User: The target is a Pseudomonadota antitoxin protein containing an Xre/MbcA/ParS-like toxin-binding domain: MATTIGLFDSVPKDAFQFGYGTDFDARKVSEALRLKKEDVSHLASVSVKSVRYDDAIPEQVRERLAEIANTMNLVAATFDGDVAKAATWFLTRNPLLGDVAPRDMIRLGRYERLRRFIINAMREREPQRYAA

The starting design is an 87-residue minibinder: MSAEERRSLEEKAALGQNRHIILRLRGGASEEEEEVAEKILKAAFELIRIVRETKNREPSEEELREMRRLAKELERLMKELEELERQ

The predicted pose of the binder on its target:
Amino acid sequence: MATTIGLFDSVPKDAFQFGYGTDFDARKVSEALRLKKEDVSHLASVSVKSVRYDDAIPEQVRERLAEIANTMNLVAATFDGDVAKAATWFLTRNPLLGDVAPRDMIRLGRYERLRRFIINAMREREPQRYAA
Amino acid sequence: MSAEERRSLEEKAALGQNRHIILRLRGGASEEEEEVAEKILKAAFELIRIVRETKNREPSEEELREMRRLAKELERLMKELEELERQ
């Protein structure tokens, strides 16, 4: 398992208002990125018929959308909580991410590449913090 | 404006956005670095706003001039940030 120390040590401020814990609204995440159920099926590796956002949500769907939610809030935090800027970044073609928008990387199941972008930026910070 | 130029402007905006995100995720930026990164952020988001607003029409002469100005400003600011980071 790849180390995620530092990436999710603290939950980012919920600028997008997706909710925390039992109040987490997985549907809001899919709506913010305009993900169809087919997209969620692919990114969470579940059948499309099992995609749902209520009390019967599959754990794999909830967990994957929660990871995406944390990434969205982390990006918003780099923009001082400006969710409009964060949303724009997710919708903008990105040359450092394979020349597609981050939203499209997520839709196409390439979320690990997006996570790697975040992790690499934070790892340059982690050695600095641990050396103190 | 050609499709090639539009794509180049869009790329420049995305690179500016990325630069700001990376600086903030990395942490430990000086006040000077943060000031430059804020200018990068403002220029990048203004550029992408105009690029998107003109997606389905020809930009006015003023809009085209502003997009080109913002792209040049982004190049200068990103070089300035690189210089600050080497200090």
């Amino acid at each position: 398992m790849a180390t995620t120390i530092g990436l999710f040590d603290s939950v980012p401020k919920d600028a997008f208002q997706f909710g925390y814990g039992t109040d987490f609204d997985a549907r809001k995440v899919s709506e913010a990125l305009r993900l169809k159920k087919e997209d969620v099926s692919h990114l969470a590796s579940v059948s499309v018929k099992s995609v749902r956002y209520d009390d019967a949500i599959p754990e794999q769907v909830r967990e994957r959308l929660a990871e995406i939610a944390n990434t969205m809030n982390l990006v918003a935090a780099t923009f001082d909580g400006d969710v409009a800027k964060a949303a724009t970044w997710f919708l903008t073609r990105n040359p450092l991410l394979g020349d597609v928008a981050p939203r499209d990387m997520i839709r196409l199941g390439r979320y690990e590449r997006l996570r790697r972008f975040i992790i690499n930026a934070m790892r340059e910070r982690e050695p600095q913090r641990y050396a103190a | 404006m050609s499709a090639e130029e539009r794509r180049s402007l869009e790329e420049k905006a995305a690179l500016g956005q990325n630069r700001h995100i990376i600086l903030r995720l990395r942490g430990g930026a000086s006040e000077e670095e943060e000031e430059v990164a804020e200018k990068i952020l403002k220029a990048a988001f203004e550029l992408i706003r105009i690029v998107r607003e003109t997606k389905n029409r020809e930009p006015s002469e003023e809009e085209l001039r502003e997009m080109r100005r913002l792209a040049k400003e982004l190049e200068r600011l990103m070089k300035e940030l690189e210089e600050l980071e080497r200090q």

Where do they meet?

Expert: The binder's first two helices cover a largely nonpolar target surface, including Phe79, Trp89, Leu96 and Phe117, bordered by charged residues such as Asp80, Arg93 and Glu124. All structures and binding effects here are computed, not measured. Each mutant carries swaps in the binder and is compared with the baseline, the best design so far.

User: What does alanine in place of Glu10 do?

Expert: It is predicted to weaken binding sharply. Glu10, in the first helix, forms a salt bridge with the target's Arg93, which alanine cannot do. No reliable pose emerges, so that explanation is tentative.

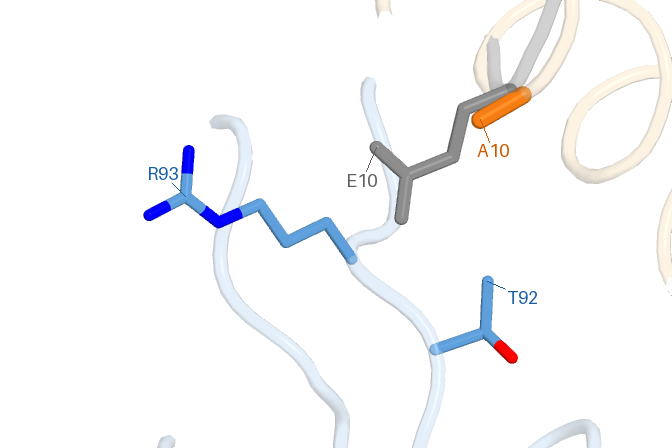
Alanine in place of Glu10 near the target's Thr92 and Arg93, with the old side chain gray, the new orange and target residues blue. These views use one predicted model apiece and draw its polar contacts as dashes; a bond that most other predictions lack is treated as absent in the text.

User: What about glutamine in place of Arg24, asparagine in place of Arg26 and tyrosine in place of Leu41?

Expert: This mutant ranks far worse. The arginines pair with the target's Asp80 and Glu124, while Leu41, in the second helix, rests against its Phe79 and Lys85. Both charge pairs become impossible, but the pose is uncertain and no swap is isolated.

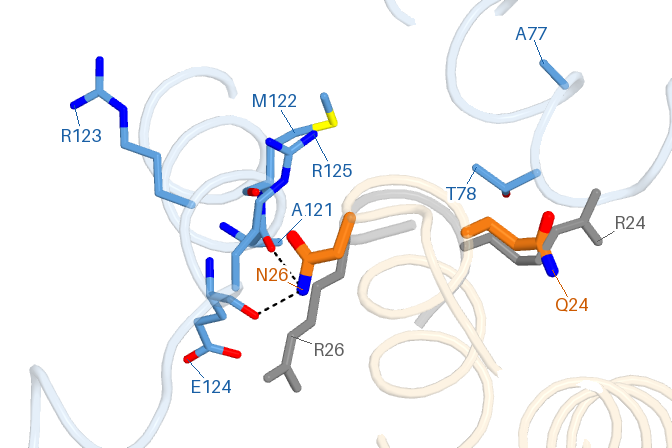
Glutamine in place of Arg24 and asparagine in place of Arg26, near the target's Thr78 and Glu124.

User: And arginine in place of Glu10, histidine in place of Arg24 and methionine in place of Arg26?

Expert: They score far below the baseline, with no dependable placement. Three salt-bridging residues go at once, and the new Arg10 might repel the target's Arg93.

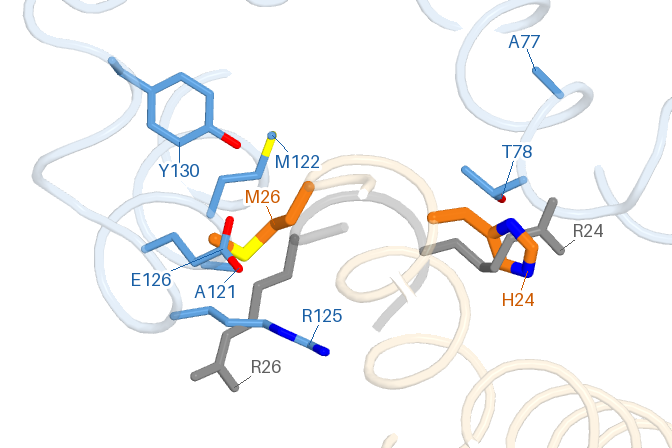
Histidine in place of Arg24 and methionine in place of Arg26, near the target's Thr78 and Arg125.

User: How does phenylalanine in place of Asn18 fare?

Expert: It is predicted to destabilize the complex severely. Asn18, in the first helix, hydrogen-bonds to the target's Trp89 and Asn94 while touching its Leu96 and Phe117. A phenyl ring cannot make those bonds and may be too bulky, though its placement is unresolved.

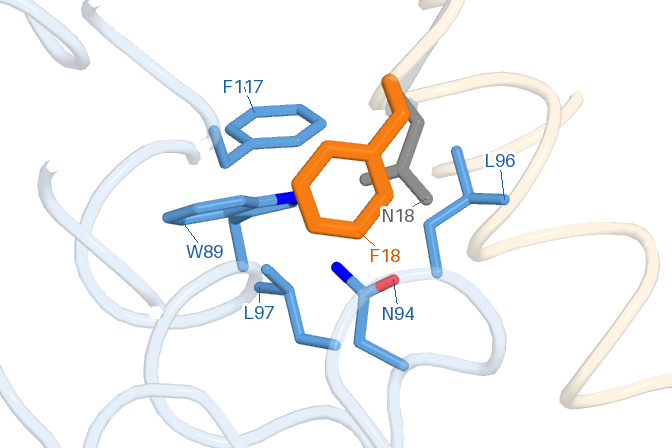
Phenylalanine in place of Asn18, overlaid on the baseline pose beside the target's Trp89 and Asn94.

User: Suppose there is serine in place of Ile21, valine in place of Ile22 and phenylalanine in place of Arg52?

Expert: That ranks much worse. Ile21 nestles against the target's Thr78, Phe79 and Trp89, and Ile22 against its Phe117 and Ala121. Smaller residues plausibly leave gaps, and phenylalanine cannot reproduce Arg52's hydrogen bond to the target's Leu91 backbone. No trustworthy pose separates these effects.

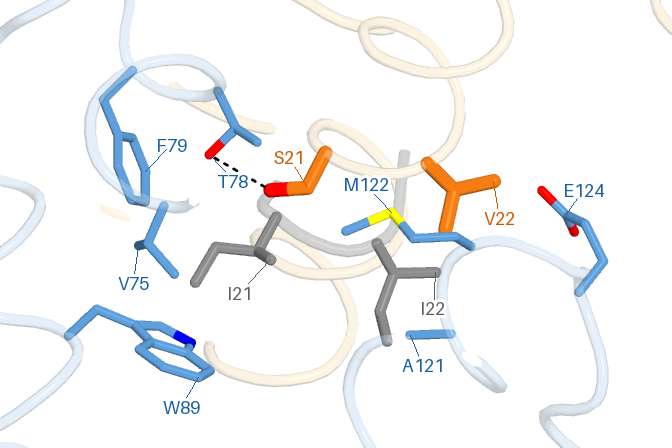
Serine in place of Ile21 and valine in place of Ile22, near the target's Phe79, Trp89 and Ala121.

User: What of serine in place of Glu10 with valine in place of Ile21?

Expert: The pair is predicted to impair binding greatly, leaving the docking uncertain. Serine lacks the charge to pair with the target's Arg93, and valine offers its aromatic rings less surface. Either could matter.

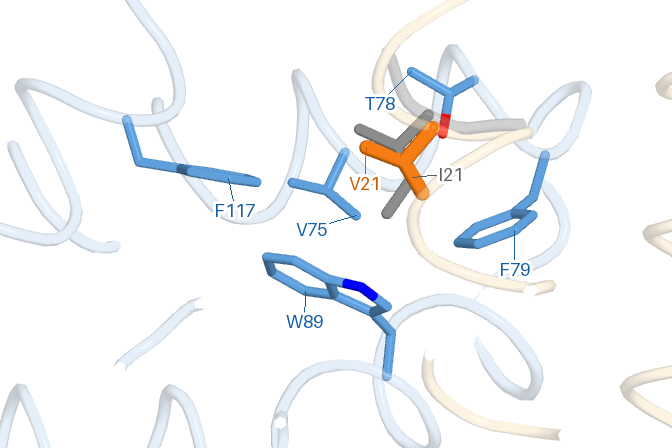
Valine in place of Ile21, near the target's Phe79 and Trp89.

User: And methionine in place of Leu15, serine in place of Ile21 and lysine in place of Leu41?

Expert: This scores far below the baseline, without a settled pose. Leu15 normally lies against the target's Pro95 and Leu96. Methionine keeps that position nonpolar, but serine shrinks another packing residue, and lysine may put a positive charge beside the target's Lys85.

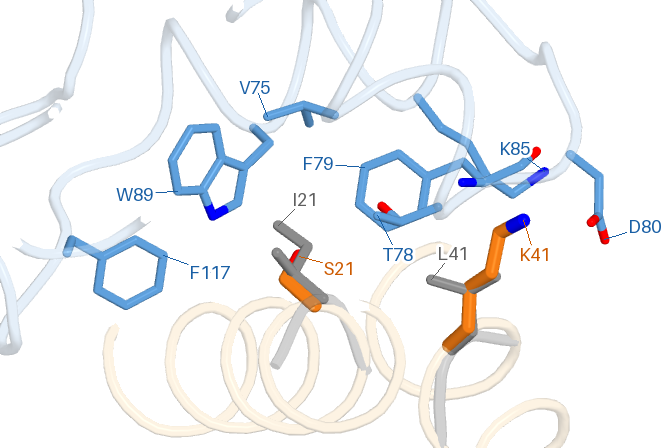
Serine in place of Ile21 and lysine in place of Leu41, overlaid on the baseline pose near the target's Phe79 and Lys85.

User: What happens with tyrosine in place of Arg24?

Expert: It ranks about level, so the baseline stays. Arginine's salt bridge to the target's Asp80 and hydrogen bond to its Thr78 backbone disappear, as does binder Leu41's contact with target Lys85. The ring lies against the target's Ala77 and Thr78, and that packing may compensate.

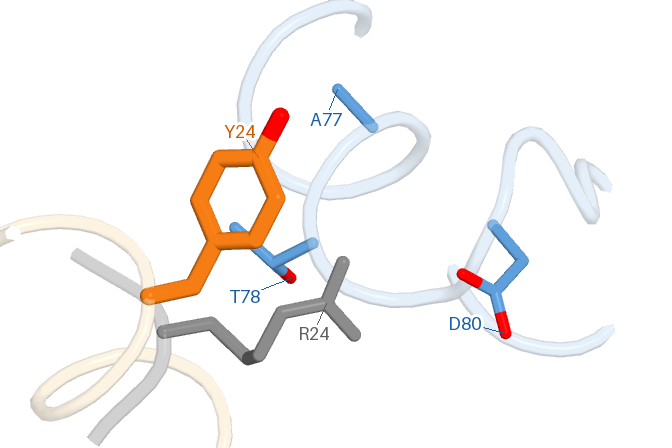
Tyrosine in place of Arg24, beside the target's Ala77, Thr78 and Asp80.

User: How about glycine in place of Ala14?

Expert: A large weakening of binding is predicted, with no convincing pose. Ala14 only grazes the target's loop from Thr92 to Pro95, so lost contacts explain little. Glycine's flexibility may unsettle the first helix.

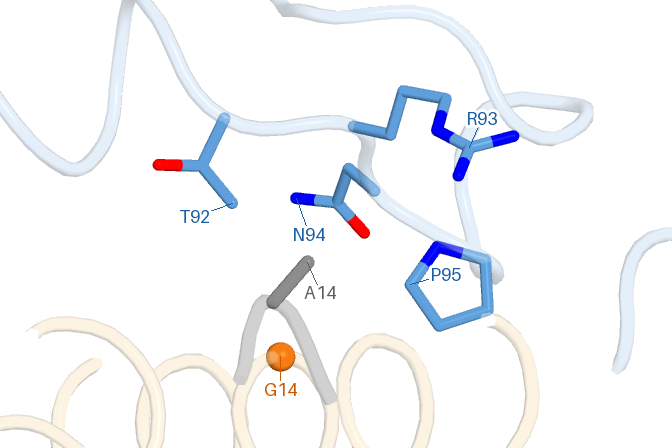
Glycine in place of Ala14, facing the target's Thr92 to Pro95.

User: And alanine in place of Glu11?

Expert: It is predicted to strengthen binding and becomes the baseline. Glu11 presses on the target's Pro95, which alanine only brushes. Removing a charge beside that nonpolar ring may help, as may alanine's preference for helices. Binder Glu10 also loses its bridge to target Arg93, so that bridge alone hardly explains the result for alanine in place of Glu10.

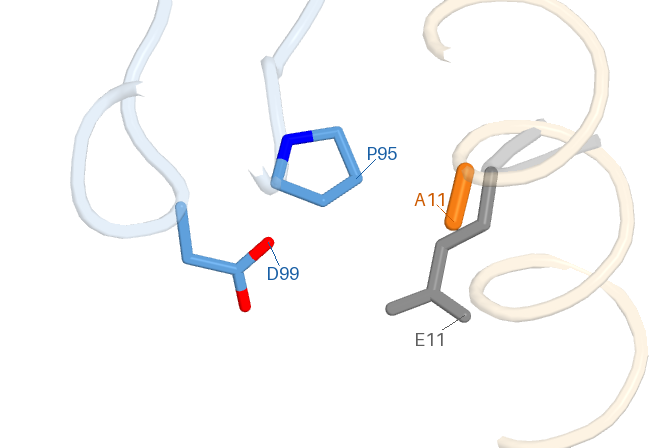
Alanine in place of Glu11, near the target's Pro95 and Asp99.

User: From there, what does leucine in place of Arg26 do?

Expert: It ranks far worse. Contact shifts from the target's Glu124 to its Met122 and Arg125, and binder Glu85 gains a salt bridge with that arginine. However, the binder's Leu15, Gln17 and Ile22 lose contact with the target's Pro95, Trp89 and Phe117, respectively, suggesting a less snug first helix.

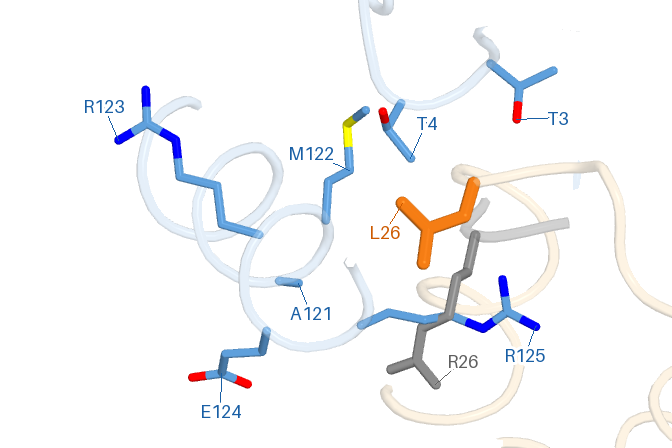
Leucine in place of Arg26, near the target's Met122, Glu124 and Arg125.

User: What about methionine in place of Asn18?

Expert: It is predicted to impair binding substantially. Methionine touches the target's Trp89, Leu96 and Phe117, but both hydrogen bonds vanish. Binder Ala11 gains some packing, while Ile22, Arg26 and Leu41 lose some. As with phenylalanine, nonpolar bulk seems a poor substitute for those bonds.

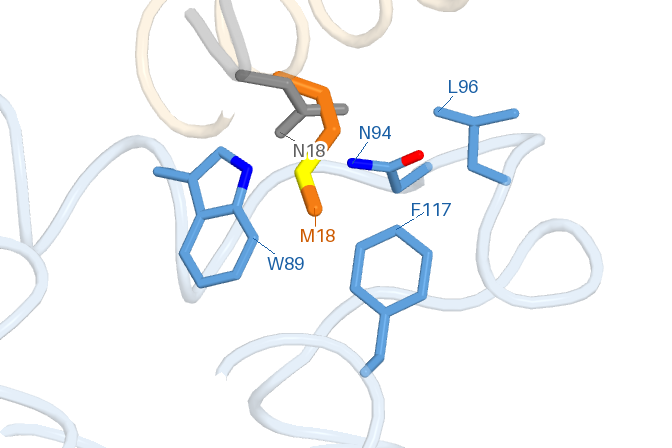
Methionine in place of Asn18, among the target's Trp89, Asn94, Leu96 and Phe117.

User: And phenylalanine in place of Arg7, valine in place of Ile21 and proline in place of Glu82?

Expert: Together they score far below the baseline. Phenylalanine leans on the target's Arg93, relieving a like-charge encounter but sacrificing a salt bridge to its Asp99. Valine reaches the target's Phe79 but no longer its Thr78 or Trp89. Proline makes no lasting target contact, yet could distort the third helix.

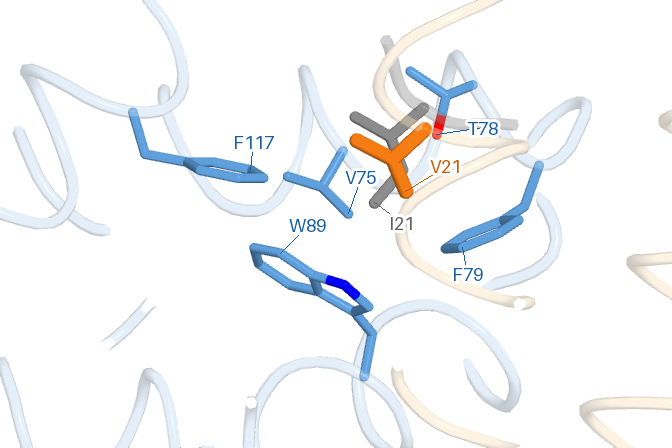
Valine in place of Ile21, near the target's Thr78, Phe79 and Trp89.

User: How do leucine in place of Lys12, aspartate in place of Asn18 and aspartate in place of Glu82 fare?

Expert: They are predicted to stabilize the complex, and all three enter the baseline. Asp18 keeps asparagine's shape, packing and hydrogen bonds to the target's Trp89 and Asn94, and its charge might reinforce those bonds. Binder positions 12 and 82 have no persistent target contact before or after, so the source of the gain stays open.

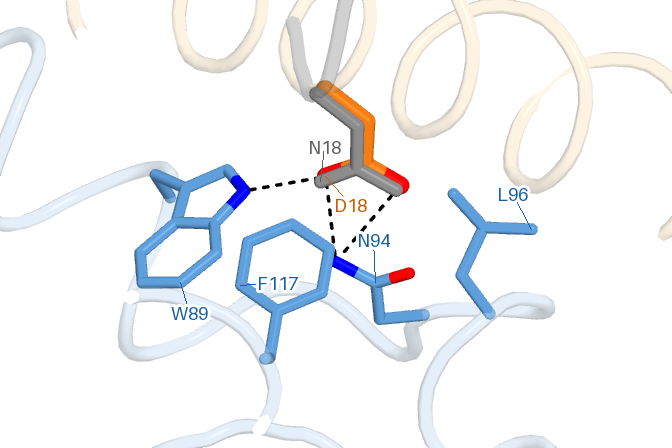
Aspartate in place of Asn18, beside the target's Trp89 and Asn94.

User: What about asparagine in place of Asp18, valine in place of Ala43 and methionine in place of Phe45?

Expert: That mutant ranks much worse. Asparagine retains the hydrogen bonds but loses the target's Phe117. Phe45, in the second helix, covers the target's Phe79, Lys85 and Thr88, whereas methionine misses Phe79. Position 43 stays off the interface. Thinner packing may contribute, but this does not isolate asparagine's effect.

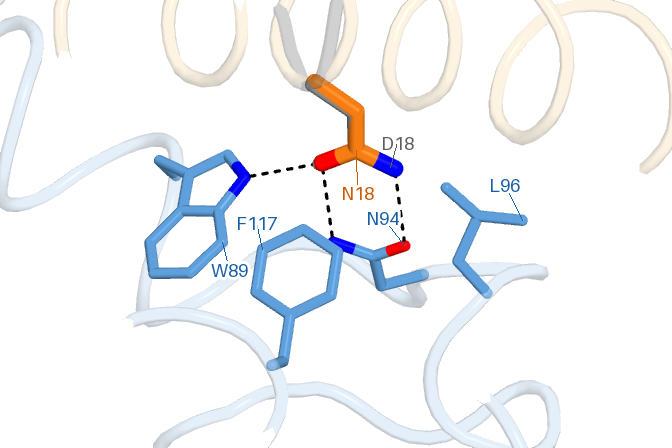
Asparagine in place of Asp18, near the target's Trp89, Asn94 and Phe117.

User: And leucine in place of Ala14, glutamate in place of Asp18 and histidine in place of Phe45?

Expert: They are predicted to destabilize the complex markedly, and no clear pose results. Ala14 now sits against the target's Asn94, so leucine may crowd it. Glutamate may overreach aspartate's hydrogen-bond partners, and histidine makes a packing ring more polar.

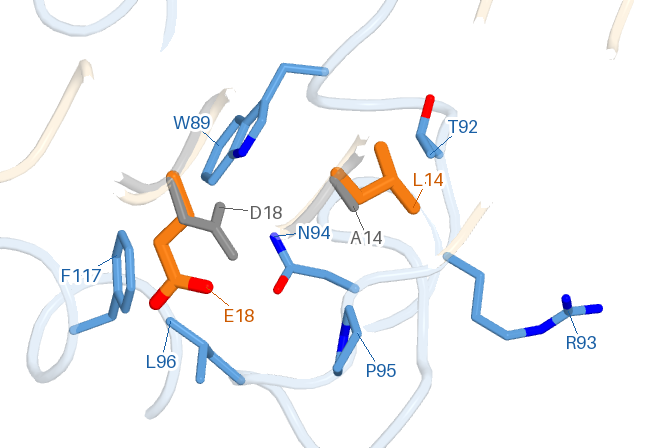
Leucine in place of Ala14 and glutamate in place of Asp18, overlaid on the baseline pose near the target's Trp89 and Asn94.

User: What of glutamine in place of His20 with glutamate in place of Phe45?

Expert: This scores far below the baseline, its position unresolved. His20 hydrogen-bonds to the target's Thr78 backbone and, like Phe45, touches its Phe79. Removing both rings and adding a charge could spoil that packing.

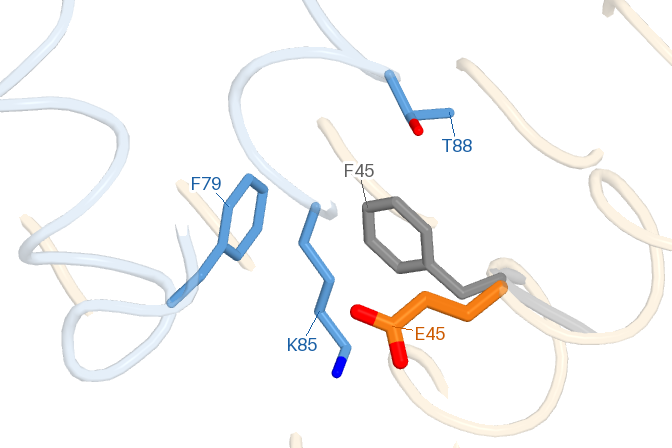
Glutamate in place of Phe45, overlaid on the baseline pose by the target's Phe79, Lys85 and Thr88.

User: And methionine in place of Gln17 with phenylalanine in place of Ile22?

Expert: The pair is predicted to improve binding, and both are kept. Methionine maintains glutamine's contact with the target's Trp89 using a less polar chain. Phenylalanine retains the target's Phe117 and Ala121 and also reaches its Leu96. Binder Asp18 and Leu25 lose some packing, but better nonpolar coverage may outweigh that. Neither swap can be credited alone.

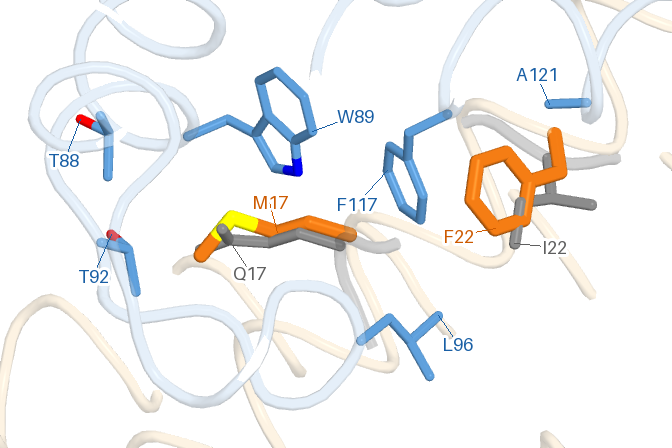
Methionine in place of Gln17 and phenylalanine in place of Ile22, near the target's Trp89, Leu96 and Phe117.

User: Which design comes out best?

Expert: That mutant, which carries Ala11, Leu12, Met17, Asp18, Phe22 and Asp82. It ranks far better than the start, with a confidently predicted interface: MSAEERRSLEALAALGMDRHIFLRLRGGASEEEEEVAEKILKAAFELIRIVRETKNREPSEEELREMRRLAKELERLMKELDELERQ

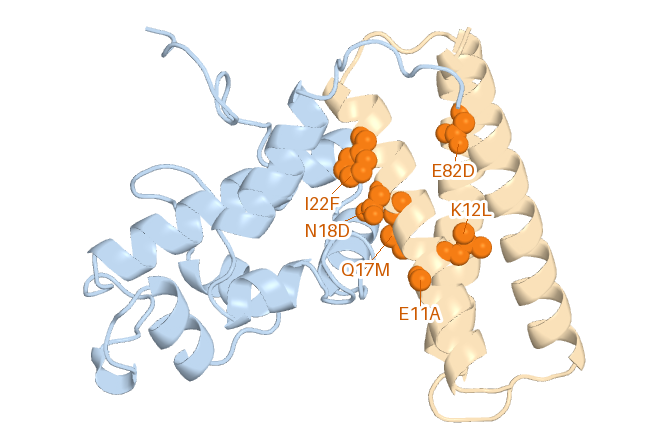
The final complex, with the target pale blue, the binder pale orange and changed side chains as orange spheres.

User: So what does this target want from a binder?

Expert: The predictions favor a short hydrogen-bonding residue at binder position 18, aspartate or asparagine, facing the target's Trp89 and Asn94. Around it they favor nonpolar packing from Leu15, Met17, Ile21, Phe22 and Leu25, with alanines at 11 and 14 beside the target's loop. The second helix adds Leu41, Phe45 and Ile48, while His20 and Arg52 bond to the target's backbone. Position 24 accepts arginine or tyrosine.

The predictions disfavor large nonpolar residues at 18, glycine at 14, alanine at 10 and leucine at 26. Shrinking Ile21 or replacing Phe45 also looks risky, though that evidence comes only from combined swaps.